# Reading an Interface: A Nanobody against a Bacterial Fido Domain Protein

The surface this binder covers is a ridge with two characters: a greasy stretch of valines and aromatics, and beside it charged and polar residues. The target is a Fido domain-containing protein from Bacteria. The binder is a nanobody, a single antibody domain that makes most of its contacts through three loops, CDR1 to CDR3.

Target sequence: MMRYLTVEEVILIHEYVLQLYGGVPGIRSIALLESAVHRPVTSFGGSDLYLSVFDKSASLIHAIIKNHPFVDGNKRTAIVSGIVFLRMNKYKLVVSEKRLIKLALDIADSEISLDDLSEFLKSYSVFK

Starting binder sequence: EVQLVESGGGLVQAGGSLRLSCVASGITFNRNGSAWYRQPPGNERDWVATIVYDEPEYADSVKGRFTVSRDNAKNTLYLQMNSLEPEDTATYYCWDTKNEIWGQGTLVTVSS

Folding the sequences together gives this model.
């Protein structure tokens, strides 16, 4: 059964990110945060829009970065949220921090599509 | 038809080396993640190494001792295993992420 992050859990992840990397605390828009966190369960015609664990993780990461719901730390919060989501669903993401930072920048700059992001996550995930 | 065939396993003494091969047919290793897993006797299958776009990643237990690589001309994935320990004893499996298929495995036994 698929496990999903709650808004409260993403807020905790954001606090953790700020403790590690610094930045200005605060939520710019709770509505945009809720929209981003609930993106993985979006449905169309009674069927989920994002089917695989990797599609769902990609949708979560992309939505947090693009919606920009926090004052600061959106990219790192997105990446860590995606990692936690995969781990909750039996996948470990095995990729360097340097590569993850570049990934987040590429998402923010629209250099990578959702499909490409999902494929990246799938390629670097190991099953446990 | 997509097939992955592992070879190169065998009996080796601790401290020794082996090179495993995984030959693919029906797919090309040059784009998607390819991986090695191992299943020690009586245990679950564990991740060993992955290579994507020539970027390798390793499990902590094998880092510095094992090297994953790919030969595009031969459509072959390799695992060079050095400084082998008895704990490396396992059946080693090749995995293709895109097609979600396993090879049949090749047994590696490391004696002390």
């Amino acid at each position: 059964m698929m496990r999903y992050l709650t808004v409260e859990e993403v807020i905790l992840i954001h606090e953790y990110v700020l403790q590690l990397y610094g930045g200005v605390p605060g939520i710019r828009s709770i509505a945009l945060l809720e929209s981003a966190v609930h993106r993985p369960v979006t449905s169309f015609g009674g069927s989920d829009l994002y089917l695989s664990v990797f599609d769902k993780s990609a949708s979560l990461i992309h939505a947090i970065i693009k919606n920009h719901p926090f004052v600061d730390g959106n990219k790192r919060t997105a990446i860590v949220s995606g990692i936690v989501f995969l781990r909750m669903n039996k996948y470990k993401l095995v990729v360097s921090e340097k590569r993850l930072i570049k990934l987040a920048l590429d998402i923010a700059d629209s250099e990578i599509s959702l499909d490409d992001l999902s494929e990246f996550l799938k390629s670097y995930s190991v099953f446990k | 038809e997509v097939q992955l065939v592992e070879s190169g396993g065998g009996l080796v003494q601790a401290g020794g080396s082996l090179r495993l091969s995984c030959v693919a047919s029906g797919i090309t290793f040059n784009r998607n993640g390819s991986a090695w897993y191992r299943q020690p006797p009586g245990n679950e299958r564990d991740w060993v190494a992955t290579i994507v776009y020539d970027e390798p990643e390793y499990a902590d237990s094998v880092k510095g001792r094992f090297t994953v690589s790919r030969d595009n001309a031969k459509n072959t994935l390799y695992l060079q295993m050095n400084s082998l320990e008895p704990e490396d004893t396992a059946t080693y499996y090749c995995w293709d992420t895109k097609n979600e298929i396993w090879g049949q495995g090749t047994l590696v036994t490391v004696s002390s």

Residues are numbered sequentially along each chain, not by an antibody scheme. On the target, the site comprises strand residues K92, V126 and F127, loop residues V94 and V95, and helix residues R99, K122, S123 and Y124.

In the starting binder, framework residues Y37 and W47 cover the greasy part: Y37 rests on V126 and its side chain hydrogen-bonds to the backbone of F127, while W47 covers V94 and V126. In CDR2, V52 lies against S123 and Y124, and E57 against V94 and V95. In CDR3, T97 and E100 both contact K122, and E100 adds a salt bridge.

Structures and outcomes alike are computed, not measured: each verdict reflects how a structure prediction model judged the interface. Each trial mutates the reference, the best design so far.

## 1. Trial 1: N32S

N32S shortens a polar CDR1 residue. Computationally, the binder carrying it binds unfavorably compared with the reference, which stays in place. N32 sits at the edge of the interface, with only slight contact to the target's E119. The model finds no reliable placement for the variant, so S32's contacts cannot be read. One inference is that serine is too short to keep even this light contact.

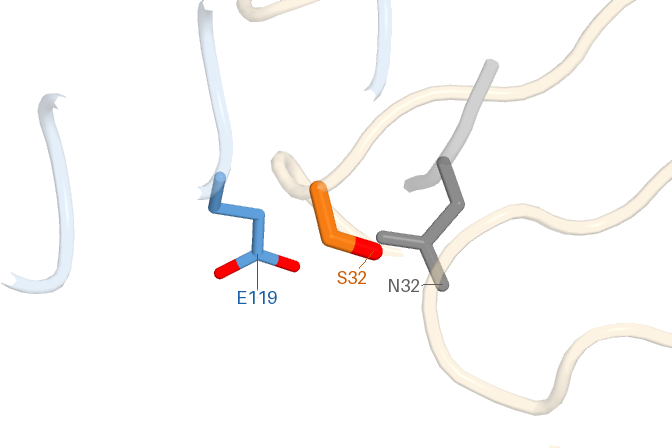
N32S near the target's E119, with the old side chain in gray, the new one in orange and the target in blue. Dashes in these pictures mark polar contacts in a single prediction; a bond that most other predictions lack is treated as absent in the text.

## 2. Trial 2: Y53L + K98R

This trial joins a CDR2 mutation, Y53L, to a CDR3 mutation, K98R. What the pair does to predicted binding, relative to the reference, is reduce it, and the reference stands. Beforehand, Y53 has no lasting contact with the target and K98 only grazes K122. The variant's pose is uncertain. The old contacts do not explain the loss, and the two mutations cannot be separated.

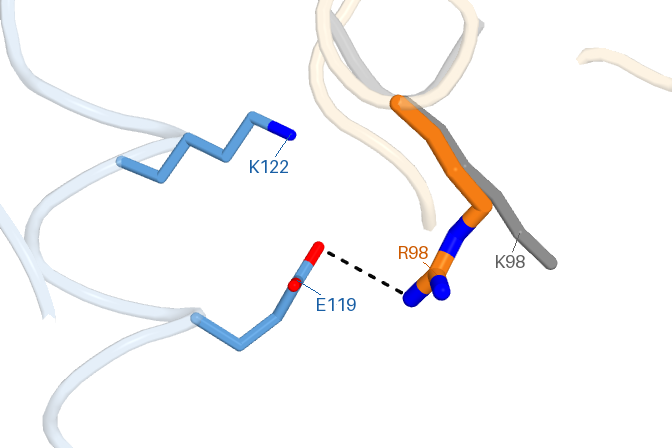
K98R near the target's E119 and K122.

## 3. Trial 3: Y53S + E57D

Both mutations, Y53S and E57D, fall in CDR2. Applied to this binder, they are predicted to be strongly detrimental to binding, and the reference is kept. Y53 again has little to lose. E57 has more: it lies against V94 and V95, and its side chain hydrogen-bonds to the backbone of S96. Aspartate keeps the charge but is shorter, so it may not reach as far. With no dependable pose, that remains an inference.

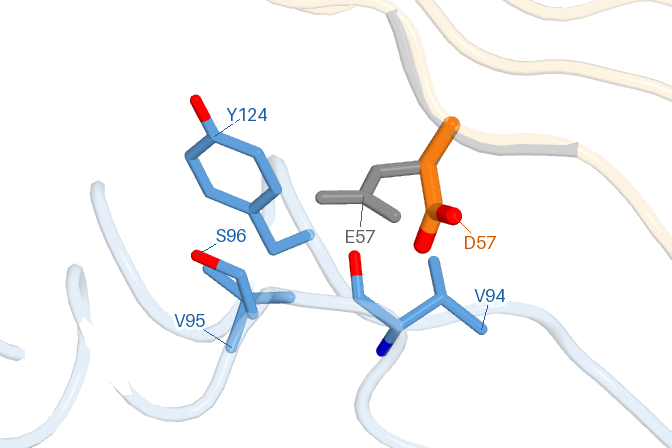
E57D, laid onto the earlier design's pose, near the target's V94, V95, S96 and Y124.

## 4. Trial 4: V52L

V52L enlarges an apolar CDR2 side chain. By the model's reckoning, the mutant looks like an improvement, and it becomes the reference. V52 touches S123 and Y124; L52 keeps both and adds F120, while its backbone hydrogen bond to Y124 persists. Nearby, the binder's T50 gains contact with Y124. The likely reason is that a larger apolar side chain covers more of the target's surface.

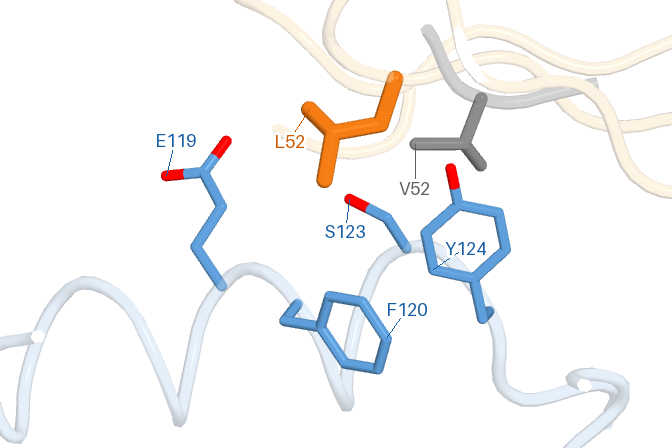
V52L near the target's E119, F120, S123 and Y124.

## 5. Trial 5: G33V + K98D

G33V adds a side chain to a CDR1 glycine, and K98D reverses a charge in CDR3. With both, the binder appears, in the model, to bind the target far less tightly; L52 remains in the reference. G33 lightly meets E119 and S123, and K98 lightly meets K122. An acid near K122 might sound attractive, yet the model cannot place this variant confidently. The contacts do not say which mutation does the harm.

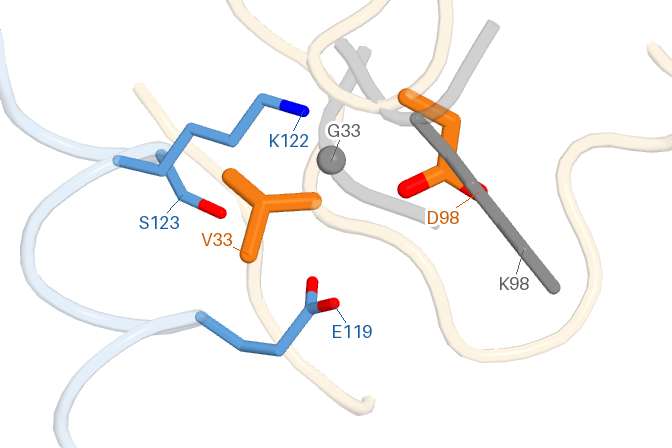
G33V and K98D near the target's E119, K122 and S123.

## 6. Trial 6: G33S + E55R

Here G33S, a small change in CDR1, accompanies E55R, a charge reversal in CDR2. The pair is expected to weaken the complex greatly, so the reference is unchanged. E55 lies against the target's R99, and its backbone hydrogen-bonds to Y124. An arginine there would put two positive charges close together, a plausible source of trouble. G33S may contribute too, and no trustworthy pose settles the matter.

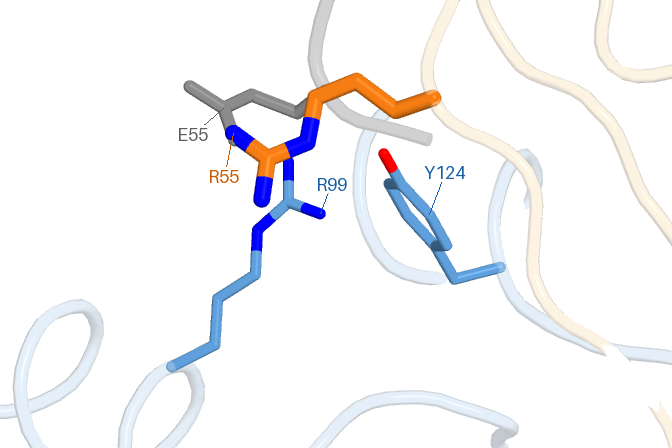
E55R near the target's R99 and Y124.

## 7. Trial 7: L52V + E57F

L52V restores the original valine, and E57F swaps an acid for an aromatic residue, both in CDR2. Computationally, this binder binds favorably compared with the reference, and it takes over that role. E57 had touched V95 and Y124 and formed a salt bridge with R99; F57 instead meets V94 and Y124. V52 keeps S123 and Y124 but loses F120.

The whole pose shifts. Y37 now touches F127 and hydrogen-bonds to its backbone, and E55's side chain replaces its backbone in hydrogen bonding to Y124. T50 loses Y124. A greasy aromatic plausibly suits V94 better than a charge does, but the credit belongs to the pair.

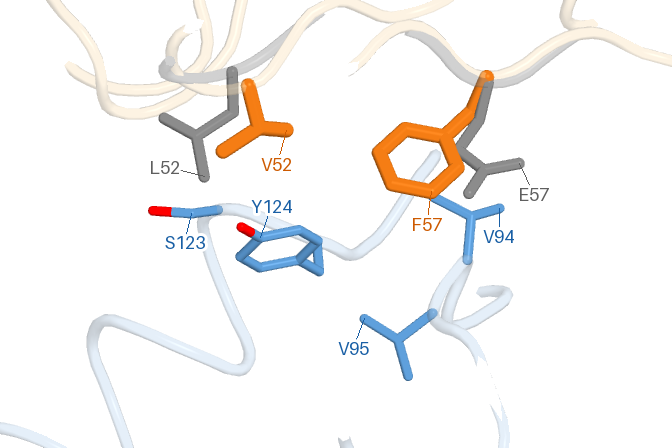
E57F and L52V near the target's V94, V95, S123 and Y124, with the old binder laid onto the new pose.

## 8. Trial 8: V52A + P56A

V52A and P56A both trim CDR2 side chains. What they do to predicted binding, relative to the reference, is reduce it, and neither is carried forward. A52 still touches S123 and Y124, position 56 has no lasting contact before or after, and Y53 even gains contact with Y124. The contact pattern therefore does not explain the loss. Alanine's smaller apolar surface at position 52 is one possible cause.

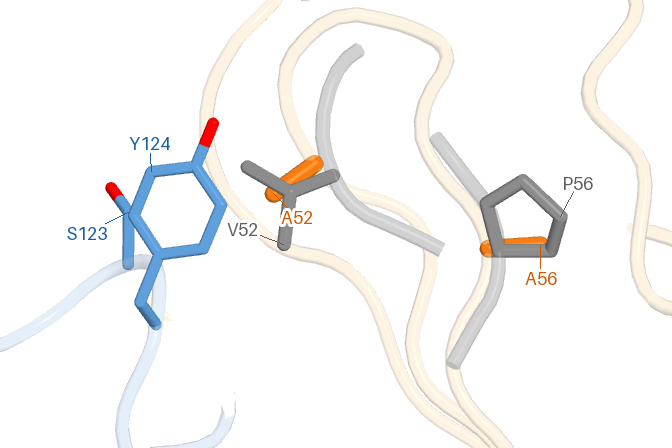
V52A and P56A near the target's S123 and Y124.

## 9. Trial 9: V52A + E100R

V52A returns, now with E100R, a charge reversal in CDR3. Applied to this binder, the pair is predicted to be severely detrimental to binding, and the reference holds. V52 lies against S123 and Y124, while E100 forms a salt bridge with K122. Arginine would replace that attraction with repulsion, which may explain much of the drop. The variant has no dependable pose, and V52A may share the blame.

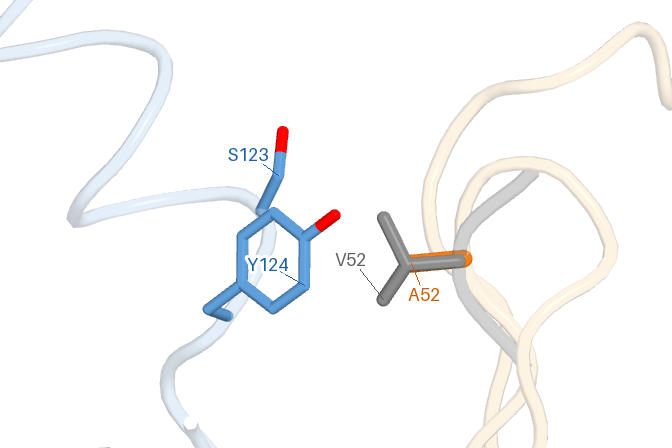
V52A, laid onto the earlier design's pose, near the target's S123 and Y124.

## 10. Trial 10: N32K

N32K gives CDR1 a longer, positively charged side chain. In the model's view, the mutant looks like a wash, and the reference is kept. N32 hydrogen-bonds to E119; K32 forms a salt bridge with it instead, and the backbone hydrogen bond to S123 survives. Elsewhere, E55 loses its hydrogen bond to Y124. The gain in charge pairing may simply be offset by that loss.

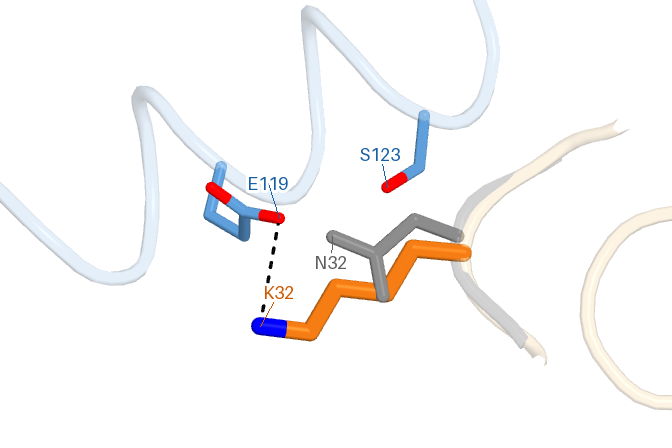
N32K near the target's E119 and S123.

## 11. Trial 11: T50G + Y53G

T50G and Y53G remove two CDR2 side chains. With both, the binder is predicted to bind the target far less tightly, and the reference stays. T50 rests against V126, and Y53 makes slight contact with Y124. Glycine offers no side chain to do either job and also makes the loop more flexible, a reasonable explanation for a variant the model cannot place reliably. The two effects remain entangled.

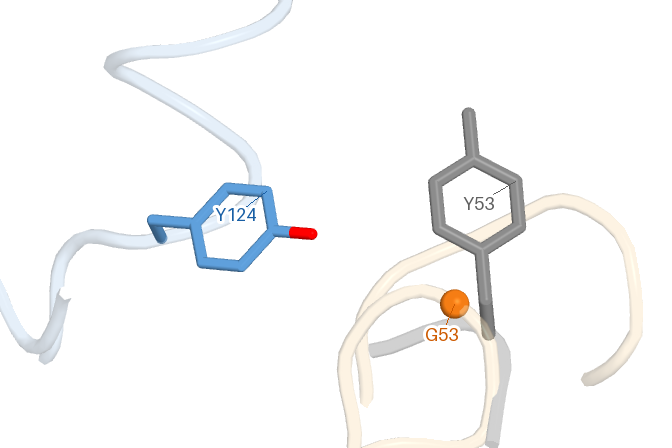
Y53G, laid onto the earlier design's pose, near the target's Y124.

## 12. Trial 12: F57W

F57W exchanges one CDR2 aromatic for a larger one. Alone, it is expected to weaken the complex greatly, so F57 stays in the reference. F57 touches V94 and Y124. W57 keeps V94 and gains V95 but gives up Y124, and E55 loses its hydrogen bond to the same tyrosine. The inference is that tryptophan is too bulky to serve both sides of this spot.

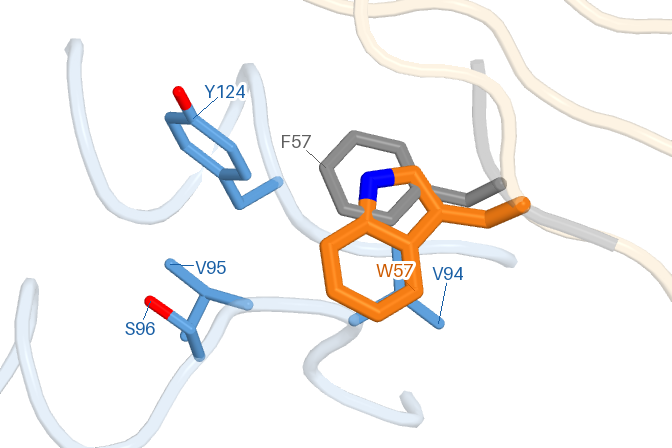
F57W near the target's V94, V95, S96 and Y124.

## 13. Trial 13: G33R + V52L

G33R puts a long, charged side chain in CDR1, and V52L brings back leucine in CDR2. Computationally, the binder carrying both binds very unfavorably compared with the reference, which is retained. G33 only brushes S123, while V52 touches S123 and Y124. V52L alone helped an earlier reference, so a large arginine at a close-fitting glycine is a plausible culprit. The background has since changed, however, and the pose is unreliable.

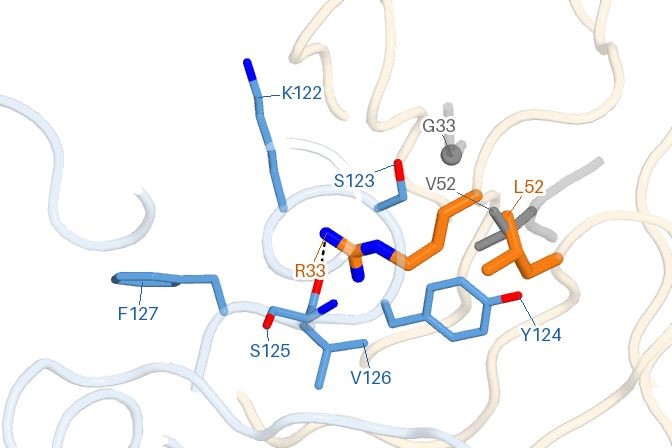
G33R and V52L near the target's K122, S123, Y124, S125, V126 and F127.

## 14. Trial 14: Y53N + W95Y

Y53N places a smaller polar residue in CDR2, and W95Y changes one CDR3 aromatic for another. What the pair does to predicted binding is improve it, and both mutations enter the reference. Y53 had only grazed Y124; N53 hydrogen-bonds to it, as its polar side chain allows. Position 95 has no lasting target contact before or after. K98 gains a backbone hydrogen bond to K122, while E55 loses its bond to Y124. How much W95Y contributes is unknown.

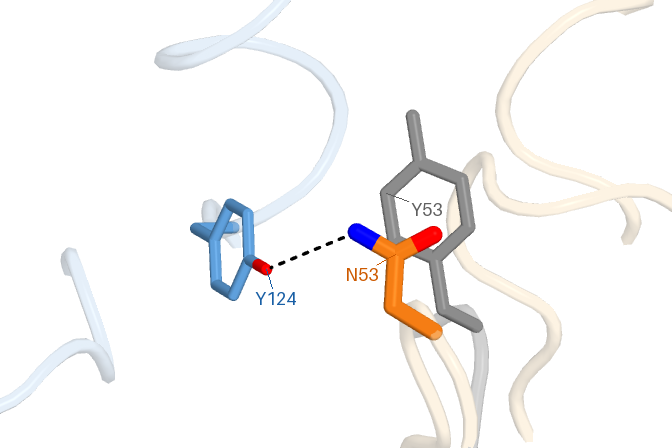
Y53N near the target's Y124.

## 15. Trial 15: T97Y + K98E

T97Y and K98E alter neighboring CDR3 residues. Applied to this binder, they are predicted to be highly detrimental to binding, and the reference stands. T97 lies against K122, and K98 hydrogen-bonds to K122 through its backbone. Glutamate's charge should suit K122, so charge does not explain the failure; tyrosine's bulk might. No firm pose is available to test the idea.

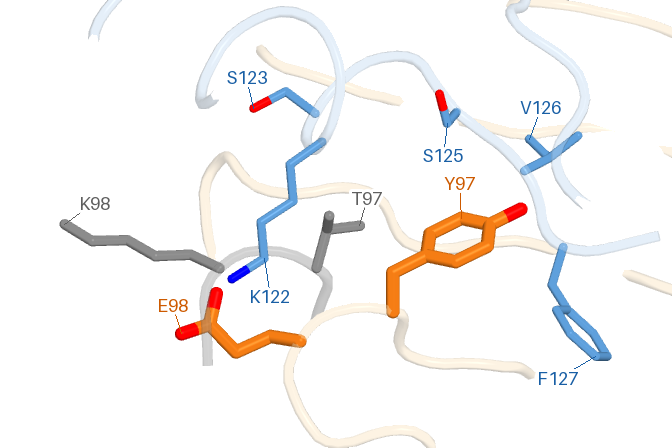
T97Y and K98E near the target's K122, S123, S125, V126 and F127.

## 16. Trial 16: V52M + T97Y

V52M lengthens an apolar CDR2 side chain, and T97Y appears again in CDR3. By computation, the mutant looks like a large step backward, and the reference is unchanged. V52 covers S123 and Y124, and T97 covers K122. Neither replacement has a trustworthy pose. The bulk of Y97 is again a candidate, but methionine may also fit poorly.

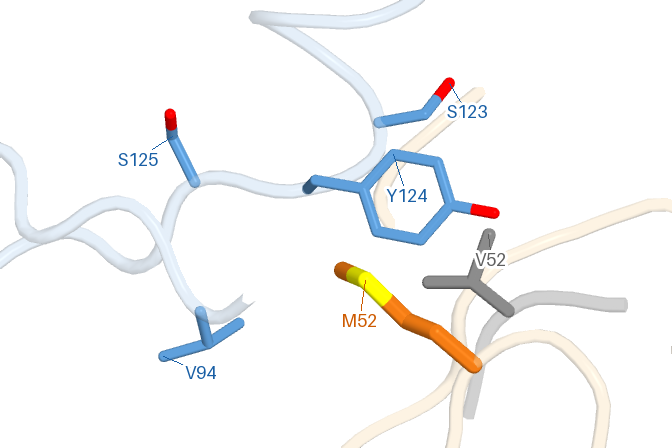
V52M near the target's V94, S123, Y124 and S125.

## 17. Trial 17: N32K

N32K is tried again, now on the updated reference. With it, the binder appears, in the model, to bind the target just as tightly, and the reference keeps N32. Here N32 has only a light touch on S123. K32 contacts E119, forms a salt bridge with it and adds a backbone hydrogen bond to S123. Richer contacts bring no predicted gain, perhaps because a charge pair at the surface already interacts well with water when apart.

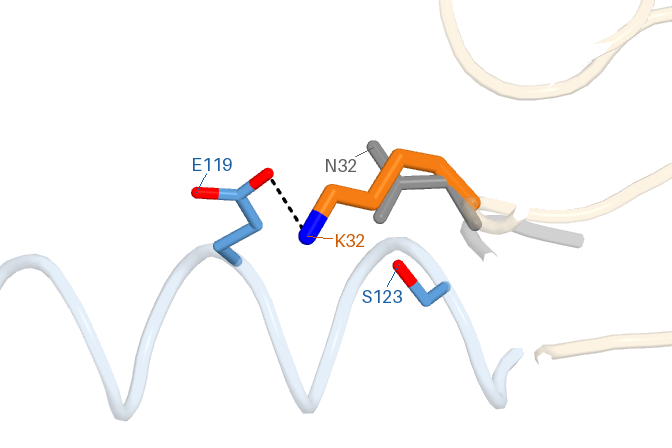
N32K near the target's E119 and S123.

## 18. Trial 18: E55R + Y95V

E55R reverses a CDR2 charge, and Y95V shrinks a CDR3 aromatic. The pair is expected to weaken the complex greatly, so neither is adopted. E55 now forms a salt bridge with R99, whereas Y95 has no lasting contact with the target. Arginine would face arginine, a likely cause of harm, though the missing pose and the second mutation leave room for doubt.

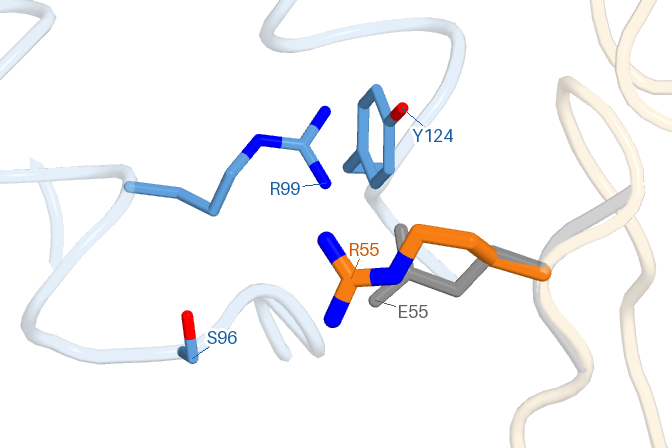
E55R, laid onto the earlier design's pose, near the target's S96, R99 and Y124.

## 19. Trial 19: G33H + V52T

G33H adds a ring to CDR1, and V52T makes a CDR2 side chain more polar. Computationally, this binder binds very unfavorably compared with the reference, which is kept. H33 improves on glycine's slight contact, touching S123 and hydrogen-bonding to its backbone. T52, however, keeps Y124 but loses S123, and F57 loses Y124. The lost contacts may outweigh the new ones.

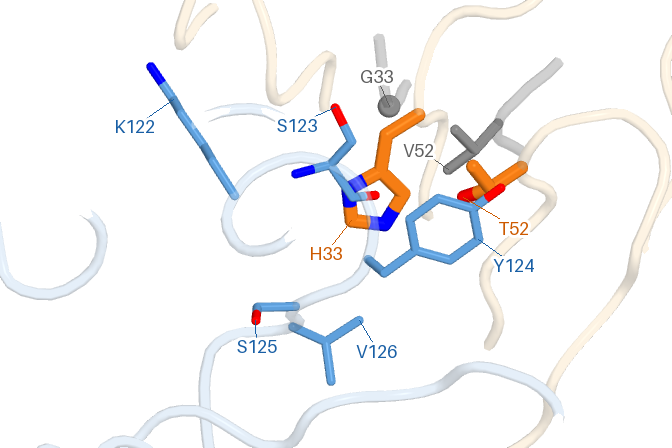
G33H and V52T near the target's K122, S123, Y124, S125 and V126.

## The final design

The best design is the reference from Trial 14. It differs from the start by Y53N, E57F and W95Y, with V52 back to its original identity, and is predicted to bind far better than the starting binder.

Final binder sequence: EVQLVESGGGLVQAGGSLRLSCVASGITFNRNGSAWYRQPPGNERDWVATIVNDEPFYADSVKGRFTVSRDNAKNTLYLQMNSLEPEDTATYYCYDTKNEIWGQGTLVTVSS

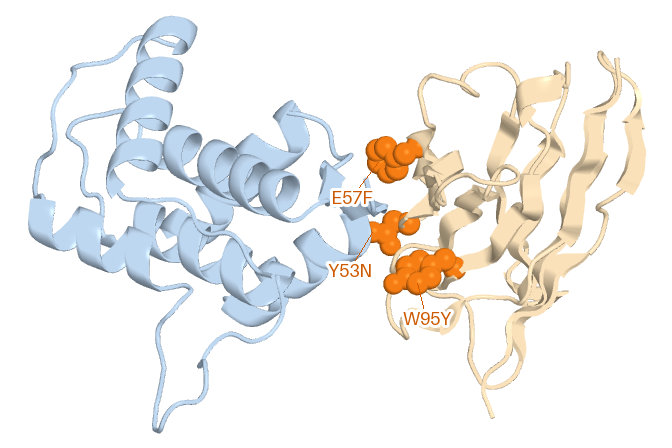
The whole final complex, with the target in pale blue, the binder in pale orange and the side chains that differ from the start as orange spheres.

## What this target wants from a binder

The predictions favor an apolar center with charge pairing around it. Framework residues Y37 and W47 cover V94, V126 and F127; neither was varied, so keeping them is the cautious choice.

In CDR2, position 57 favors phenylalanine, which reaches V94, V95 and Y124 in the final model. Tryptophan alone is predicted to be much worse, so size matters as well as greasiness. Position 52 favors a mid-sized apolar side chain: valine serves in the final design, and leucine helped in the original background. Alanine, threonine and methionine all appeared in losing pairs, so the case against each is suggestive. Asparagine at position 53 offers a hydrogen bond to Y124, though it arrived together with W95Y. Position 55 favors an acid facing R99; arginine lost badly twice, each time with a partner.

In CDR3, E100 pairs with K122 and is best left acidic. T97 and K98 are also best kept: every pair that changed either one lost, although none isolates the cause. An added acid at position 98 did not rescue binding, a reminder that opposite charges alone do not guarantee a fit.

In CDR1, G33 is best left as glycine, since valine, serine, arginine and histidine all sat in heavily losing pairs. Position 32 tolerates asparagine or lysine, but serine is predicted to be worse. Above all, the predictions advise against placing positive charge opposite R99 or K122, and against assuming that more contacts mean tighter binding.